A binder for this site has to grip a mixed surface, where nonpolar side chains lie among polar groups and exposed backbone on a helix, nearby strands and loops. Each polar group it covers gives up water and needs a partner in return, and each nonpolar contact depends on shape. The target is a LuxR family transcriptional regulator from Aeromonas, possibly a single domain of it, and the binder is a nanobody. All structures and binding effects here are computed rather than measured, and they may be mistaken.

Target sequence: MRTIEFYLNNPIIEHDPGVLLVKDLHHRFIASNARFEDYSGIPPRELVGLTEHDMPWKDMADIYISYENDIISGLTYNIIAPLHGIKKVTMATQTKIIFDSHGIPAGTVSTSVPCDLNILDFTQITSGAPHGYSDLTKKESLILFLILKGKTRKDISEIADISNSSYDFHVRHIKQKIGAKTTAEIIPKAQQLGIDANVSIVIKLSG

Starting nanobody: QVQLQESGGGLVQAGGSLRLSCAASGNPSSLILLGWYRQAPGKEREFVAAINRGGQTFYADSVKGRFTISRDNAKNTVYLQMNSLKPEDTAVYYCASLVSSYWGQGTQVTVSS

Modelled complex:
Amino acid sequence: MRTIEFYLNNPIIEHDPGVLLVKDLHHRFIASNARFEDYSGIPPRELVGLTEHDMPWKDMADIYISYENDIISGLTYNIIAPLHGIKKVTMATQTKIIFDSHGIPAGTVSTSVPCDLNILDFTQITSGAPHGYSDLTKKESLILFLILKGKTRKDISEIADISNSSYDFHVRHIKQKIGAKTTAEIIPKAQQLGIDANVSIVIKLSG
Amino acid sequence: QVQLQESGGGLVQAGGSLRLSCAASGNPSSLILLGWYRQAPGKEREFVAAINRGGQTFYADSVKGRFTISRDNAKNTVYLQMNSLKPEDTAVYYCASLVSSYWGQGTQVTVSS
């Protein structure tokens, strides 16, 4: 693993198929590659010193900062989260502690790739609730997420490891909580509330 | 807002031992990576040791094998056990929150030859 000094001297990262970001312990950007510019609209040299609060997705900044602090605290897990920049995309992100040349924790390094949600192990999803809408339980959030992805009642019951009657119970509660009178209204109501499977869900995968 | 209160400094002869304590309080995110820096007269402040909430430890080369950092998460207290002390360990020792760049008032450690 390269130390933080390498990236301080080389804020433009080359030859990376995904997004690559380096930040210090204060969550300031140190280095990035062109793939990040594709979403942020900010060239790597101009990114230096900025934070997530300076990004087009600033309303999500605290979520990314909290994740980085968890990694610094010694936790290990990946996230799947929307990136609402110049392009709207869902990213799977891995983050590790980066050290200085003396072996002292000095920040984080993150790698992100576009995520195909159809290949996820949904049994590891711990949260599907979007930022700013928290009335749903974890099971309800999972079921709503799968409804938004176009899965059928039968598929969702099997994925969530629940009975068809338990599915119906959760859907009834989802409808009540989002204000949908019918199951057909679930998707448009979720969109009206800003709940969208591709852009509004922060998913924490257990490591 | 972080508060860091050091204790346990003092005078000790070379080869001796001393244990520093740091009582920490504040925003939980400010307490995830705590440690110790030291500053001798006329010198720059230097890193000594750090420990994260998960218990991973990090040491400066000059203290490895002699110093041990630990923490009690229930009390939010960090300890630095200093063994085989040398005169060059003489300094003011500061408890620090590395994530928030806060440190306490410091405690004096003096190692006589």

Numbering runs sequentially along each chain and follows no antibody scheme. In the starting model, the binder's CDR1 residues Ile32 and Leu33 meet the target around Ile72. CDR2 runs past the target's Ser73 and extends to its Phe99 and Pro105, CDR3 hydrogen bonds to its His26, and framework Phe47 rests against its Ile104. Each variant makes one change to the incumbent, the best design up to that point.

If we introduce S100E in CDR3, the prediction is tighter binding. The binder's Ser100 only grazes the target's His26, and Glu100 has no persistent contact with the target at all. The contacts therefore do not explain the gain, although an effect on the loop's conformation or on overall charge is conceivable. This variant becomes the incumbent.

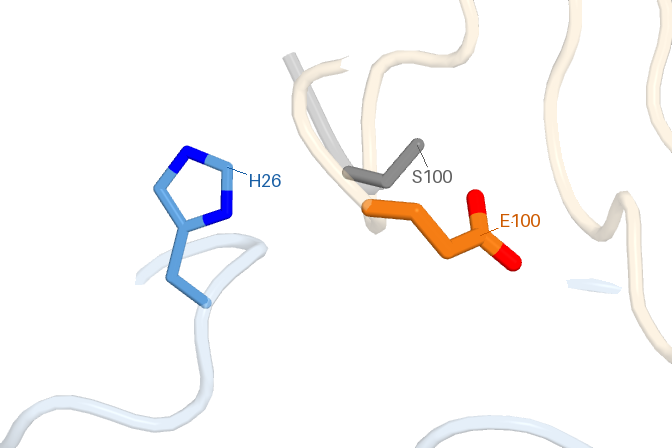
S100E beside the target's His26, with the old side chain in gray, the new one in orange and target residues in blue. Each close-up shows one of several predicted models, with close polar atoms joined by dashes; the text follows the consensus of the predictions, so the two can differ.

The F58W variant is thought to leave the binder better able to bind the target. Position 58, in CDR2, lies against the target's Phe99 and Pro105 both before and after the change. Aromatic faces pair well with other aromatic rings and with proline, and the broader indole of tryptophan probably covers this nonpolar patch more fully. Trp58 is carried forward with Glu100.

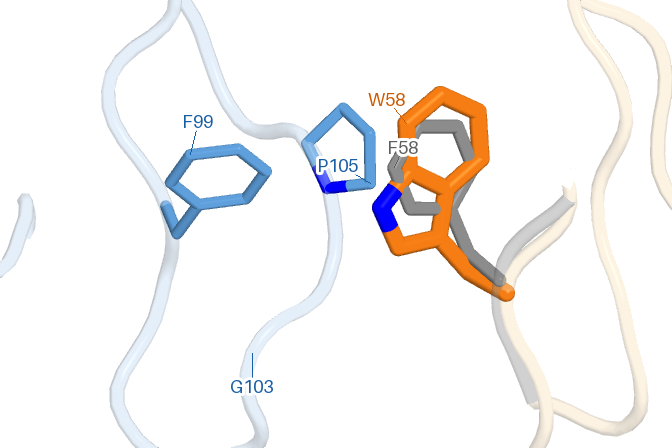
F58W with the target's Phe99, Gly103 and Pro105.

What I32P does to predicted binding, relative to the incumbent, is improve it. In CDR1, Pro32 touches the same helical residues of the target as Ile32 does: Asn69, Ile72 and Ser73. With the partners unchanged, a plausible explanation is that the compact ring fits the helix well while restricting the binder's backbone, so that less flexibility is lost on binding. The incumbent now holds Pro32, Trp58 and Glu100.

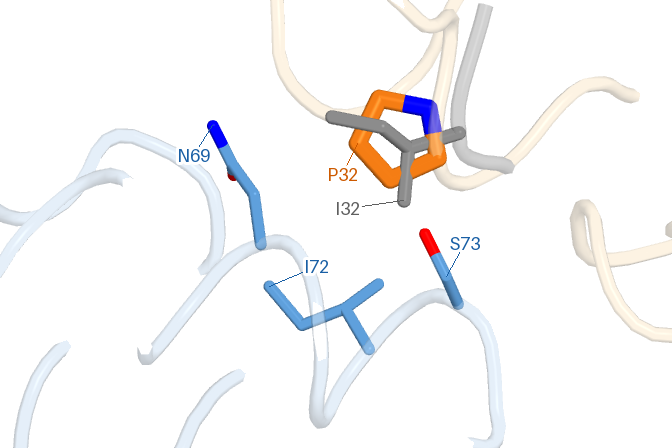
I32P with the target's Asn69, Ile72 and Ser73.

Modeling suggests that, upon L98N, the binder loses affinity for the target. Leu98, in CDR3, rests against the target's Leu25. Asn98 keeps that contact and adds hydrogen bonds to the backbone of Leu25, to Asn69 and, through its own backbone, to His26. However, the binder's neighboring Val99 loses both its backbone hydrogen bond to His26 and its contact with the target's Ile72. The new polar bonds apparently fail to repay the disturbance next door and the cost of taking an amide out of water. Leu98 stays.

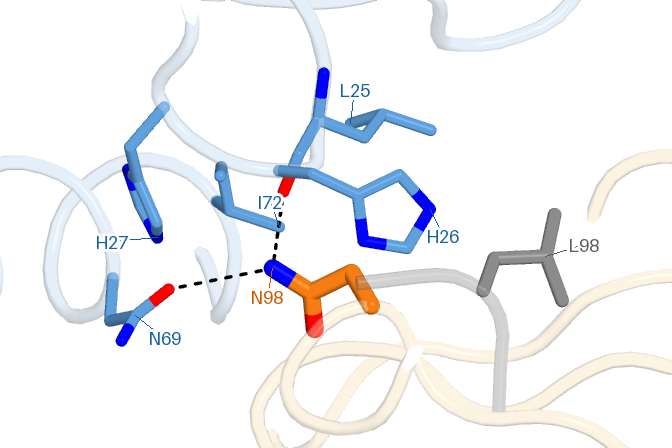
L98N with the target's Leu25, His26, His27, Asn69 and Ile72.

With S101V, we expect looser binding. The binder's Ser101, in CDR3, hydrogen bonds to the target's His26. Valine still touches that histidine but has no hydroxyl to offer it. Simple contact seems a poor substitute for a polar partner here, and the incumbent keeps its serine.

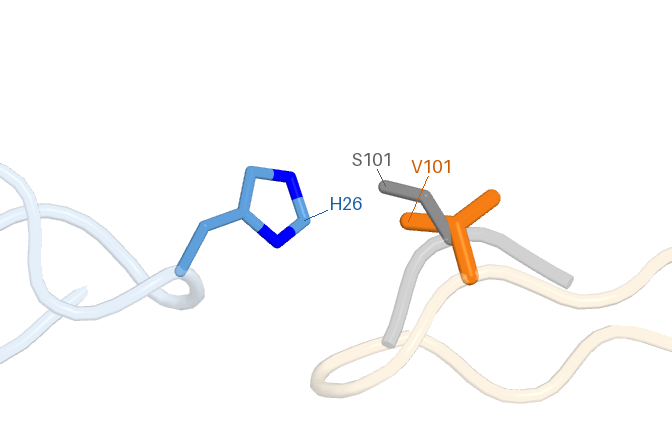
S101V with the target's His26.

The L33K variant is predicted to be far less able to bind the target. Leu33, in CDR1, sits among the target's Leu25, Ile72 and Pro105, all of them nonpolar. With lysine there, modeling finds no reliable bound arrangement, so no new contacts can be described. A charged amine would probably be costly to bury in such surroundings. The change is dropped.

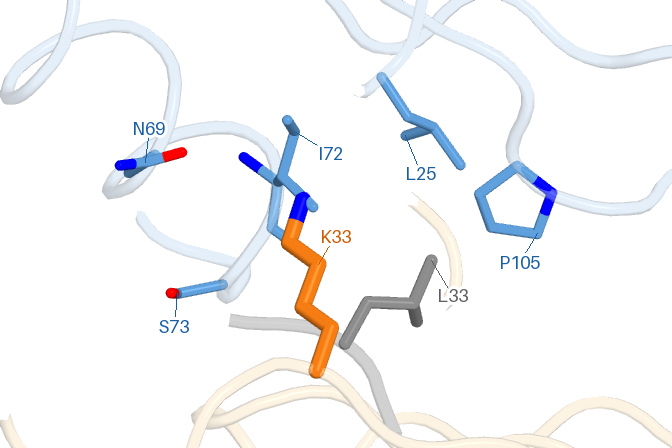
L33K laid onto the incumbent's pose, with the target's Leu25, Asn69, Ile72, Ser73 and Pro105.

The computed effect of R53L on binding is essentially nothing. The binder's Arg53, in CDR2, lies against the target's Ser73, and leucine does the same. Since removing the positive charge makes little difference, the contact likely needs only the hydrocarbon part of the side chain. The incumbent retains Arg53.

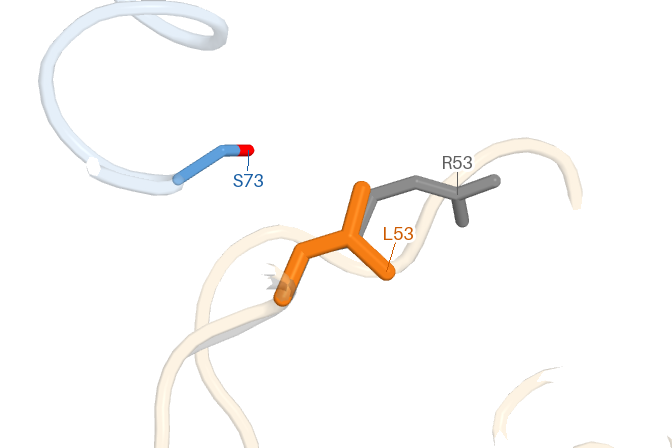
R53L with the target's Ser73.

Upon P32H, the modeled binder loses a great deal of affinity. His32 still reaches the target's Asn69 and Ser73, but the contact that Pro32 makes with Ile72 is gone. Isoleucine and proline both offer that residue an aliphatic surface, whereas the flat, polar imidazole seems to fit poorly. Giving up proline's backbone restraint may add to the loss, and Pro32 remains.

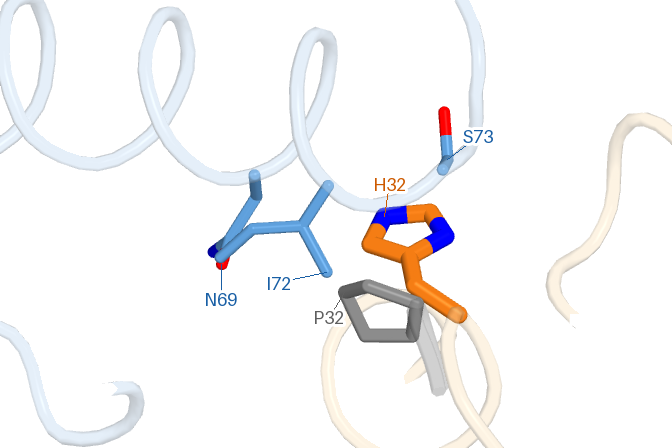
P32H with the target's Asn69, Ile72 and Ser73.

If we introduce L98H, the model shows much looser binding. Histidine touches the target's Leu25 just as leucine does, and the damage appears elsewhere. The binder's Val99 and Ser101 lose their hydrogen bonds to the target's His26, and its Leu33 loses touch with the target's Pro105. This suggests that the ring cannot be accommodated without shifting CDR3 and unsettling the CDR1 contact as well. The incumbent stands.

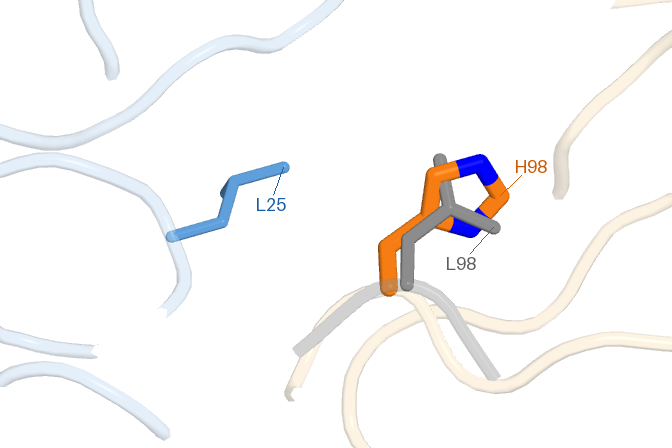
L98H with the target's Leu25.

The G54S variant is thought to be about as able to bind the target as the incumbent. Gly54, in CDR2, forms a backbone-to-backbone hydrogen bond with the target's Ser73. Serine preserves it, adds a hydrogen bond to the backbone of Ser73 and touches the target's Gly74. These additions bring no clear gain, perhaps because they only replace bonds to water or because the loop is more at ease with glycine. Gly54 is kept.

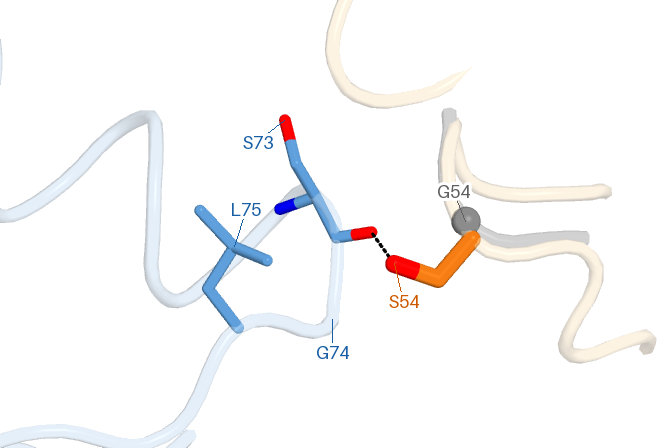
G54S with the target's Ser73, Gly74 and Leu75.

What L33Q does to predicted binding is reduce it sharply. Leucine's contacts with the target's Leu25, Ile72 and Pro105 give way to a model in which the binder cannot be placed with confidence. Glutamine is neutral, so charge alone cannot account for the trouble at this position. An amide, too, appears ill suited to neighbors whose side chains cannot hydrogen bond with it. Leu33 stays.

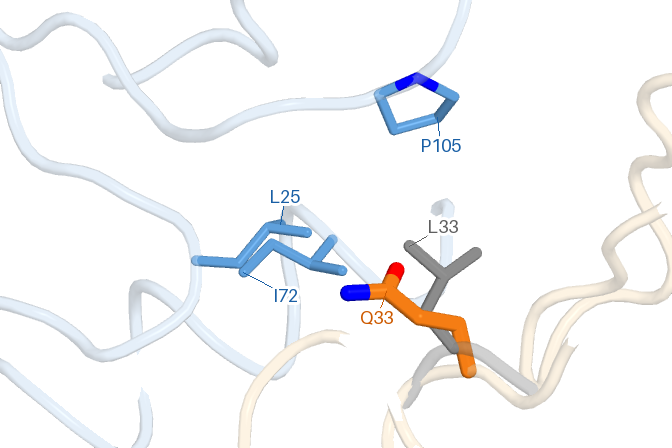
L33Q laid onto the incumbent's pose, with the target's Leu25, Ile72 and Pro105.

Modeling suggests that L33F costs the binder much of its affinity. Again there is no dependable picture of the complex. Phenylalanine is nonpolar, but it is larger and flatter than leucine and may not fit the space among the target's Leu25, Ile72 and Pro105. Taken with lysine and glutamine, it implies that this spot selects for shape as well as hydrophobicity. The incumbent is unchanged.

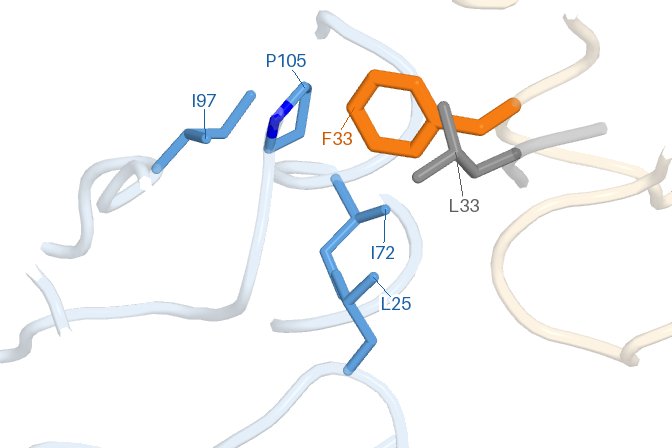
L33F with the target's Leu25, Ile72, Ile97 and Pro105.

With R53K, we expect binding to hold steady. Lysine keeps both the positive charge and the contact with the target's Ser73. Arginine, leucine and lysine all perform similarly, which fits a position where the chemistry at the tip of the side chain matters little. With no gain from the change, Arg53 remains.

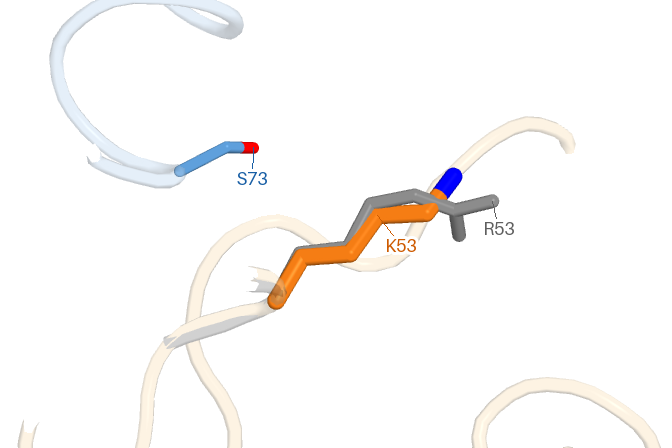
R53K with the target's Ser73.

The L98D variant is predicted to leave the binder less able to bind the target. Aspartate gives up leucine's contact with the target's Leu25. Its backbone hydrogen bonds to the target's His26, while the corresponding bond from the binder's Val99 disappears. Asparagine, histidine and aspartate all break that Val99 bond, so Leu98 probably helps to hold CDR3 in position as well as supplying a nonpolar contact. The change is not kept.

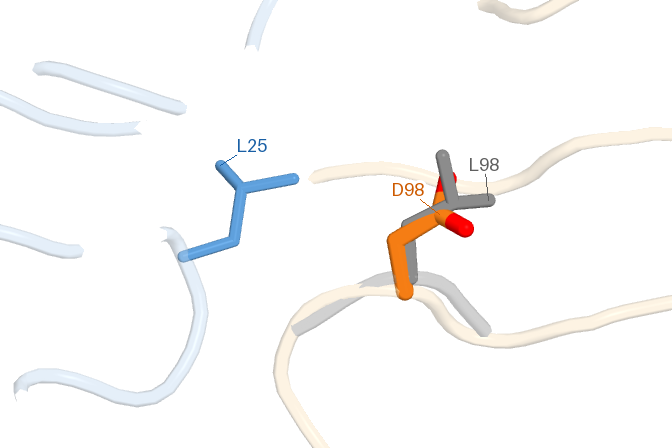
L98D with the target's Leu25.

The computed effect of W58V is a large drop in binding. Trp58 covers the target's Phe99 and Pro105, whereas valine no longer reaches Phe99 and only brushes Gly103 and Pro105. The order of tryptophan, then phenylalanine, then valine suggests that this patch rewards a broad aromatic surface and that a small hydrophobic group falls short. Trp58 stays.

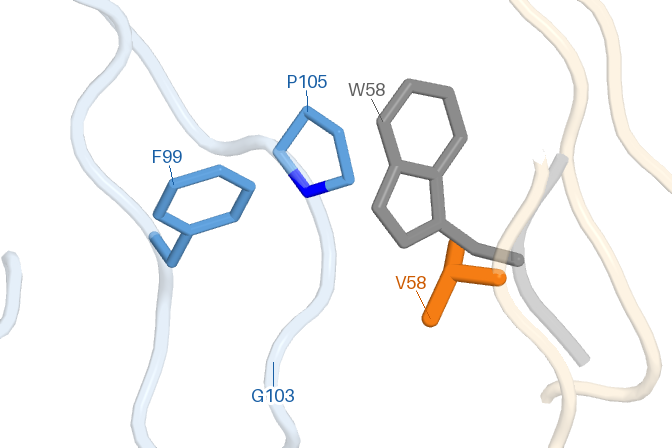
W58V with the target's Phe99, Gly103 and Pro105.

The best design overall combines I32P, F58W and S100E. It is predicted to bind far better than the starting nanobody, and its interface is modeled with confidence.

Final nanobody: QVQLQESGGGLVQAGGSLRLSCAASGNPSSLPLLGWYRQAPGKEREFVAAINRGGQTWYADSVKGRFTISRDNAKNTVYLQMNSLKPEDTAVYYCASLVESYWGQGTQVTVSS

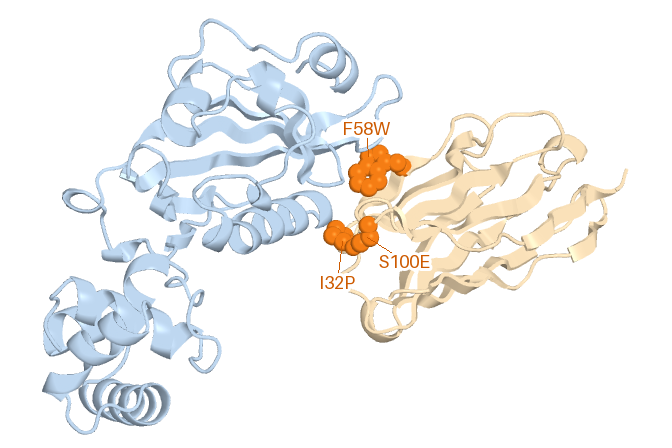
The whole final complex, with the target in pale blue, the binder in pale orange and the side chains that differ from the start as orange spheres.

The predictions favor a binder with closely fitted nonpolar side chains at the heart of the interface. They call for leucine at binder position 33, among the target's Leu25, Ile72 and Pro105, and a large aromatic at 58, preferably tryptophan, over the target's Phe99 and Pro105. At 32 they favor a compact aliphatic residue against the target's helix, with proline the best of those tried. In CDR3 they favor leucine at 98 against the target's Leu25, along with hydrogen bonds to its His26 from the Val99 backbone and from serine at 101.

Glutamate is preferred to serine at binder position 100, for reasons the contacts leave open. Position 53 tolerates leucine or lysine, and 54 tolerates serine, with its backbone bond to the target's Ser73 intact. The binder's Asn52, which hydrogen bonds to the backbone of the target's Ile72 and Ser73, and Phe47, against the target's Ile104, also belong to the modeled interface but are untested. The predictions argue against charged, polar or bulky aromatic residues at 33, histidine at 32, polar replacements at 98, a small side chain at 58 and loss of the hydroxyl at 101. They give no reason to add hydrogen bonds at the expense of contacts already in place.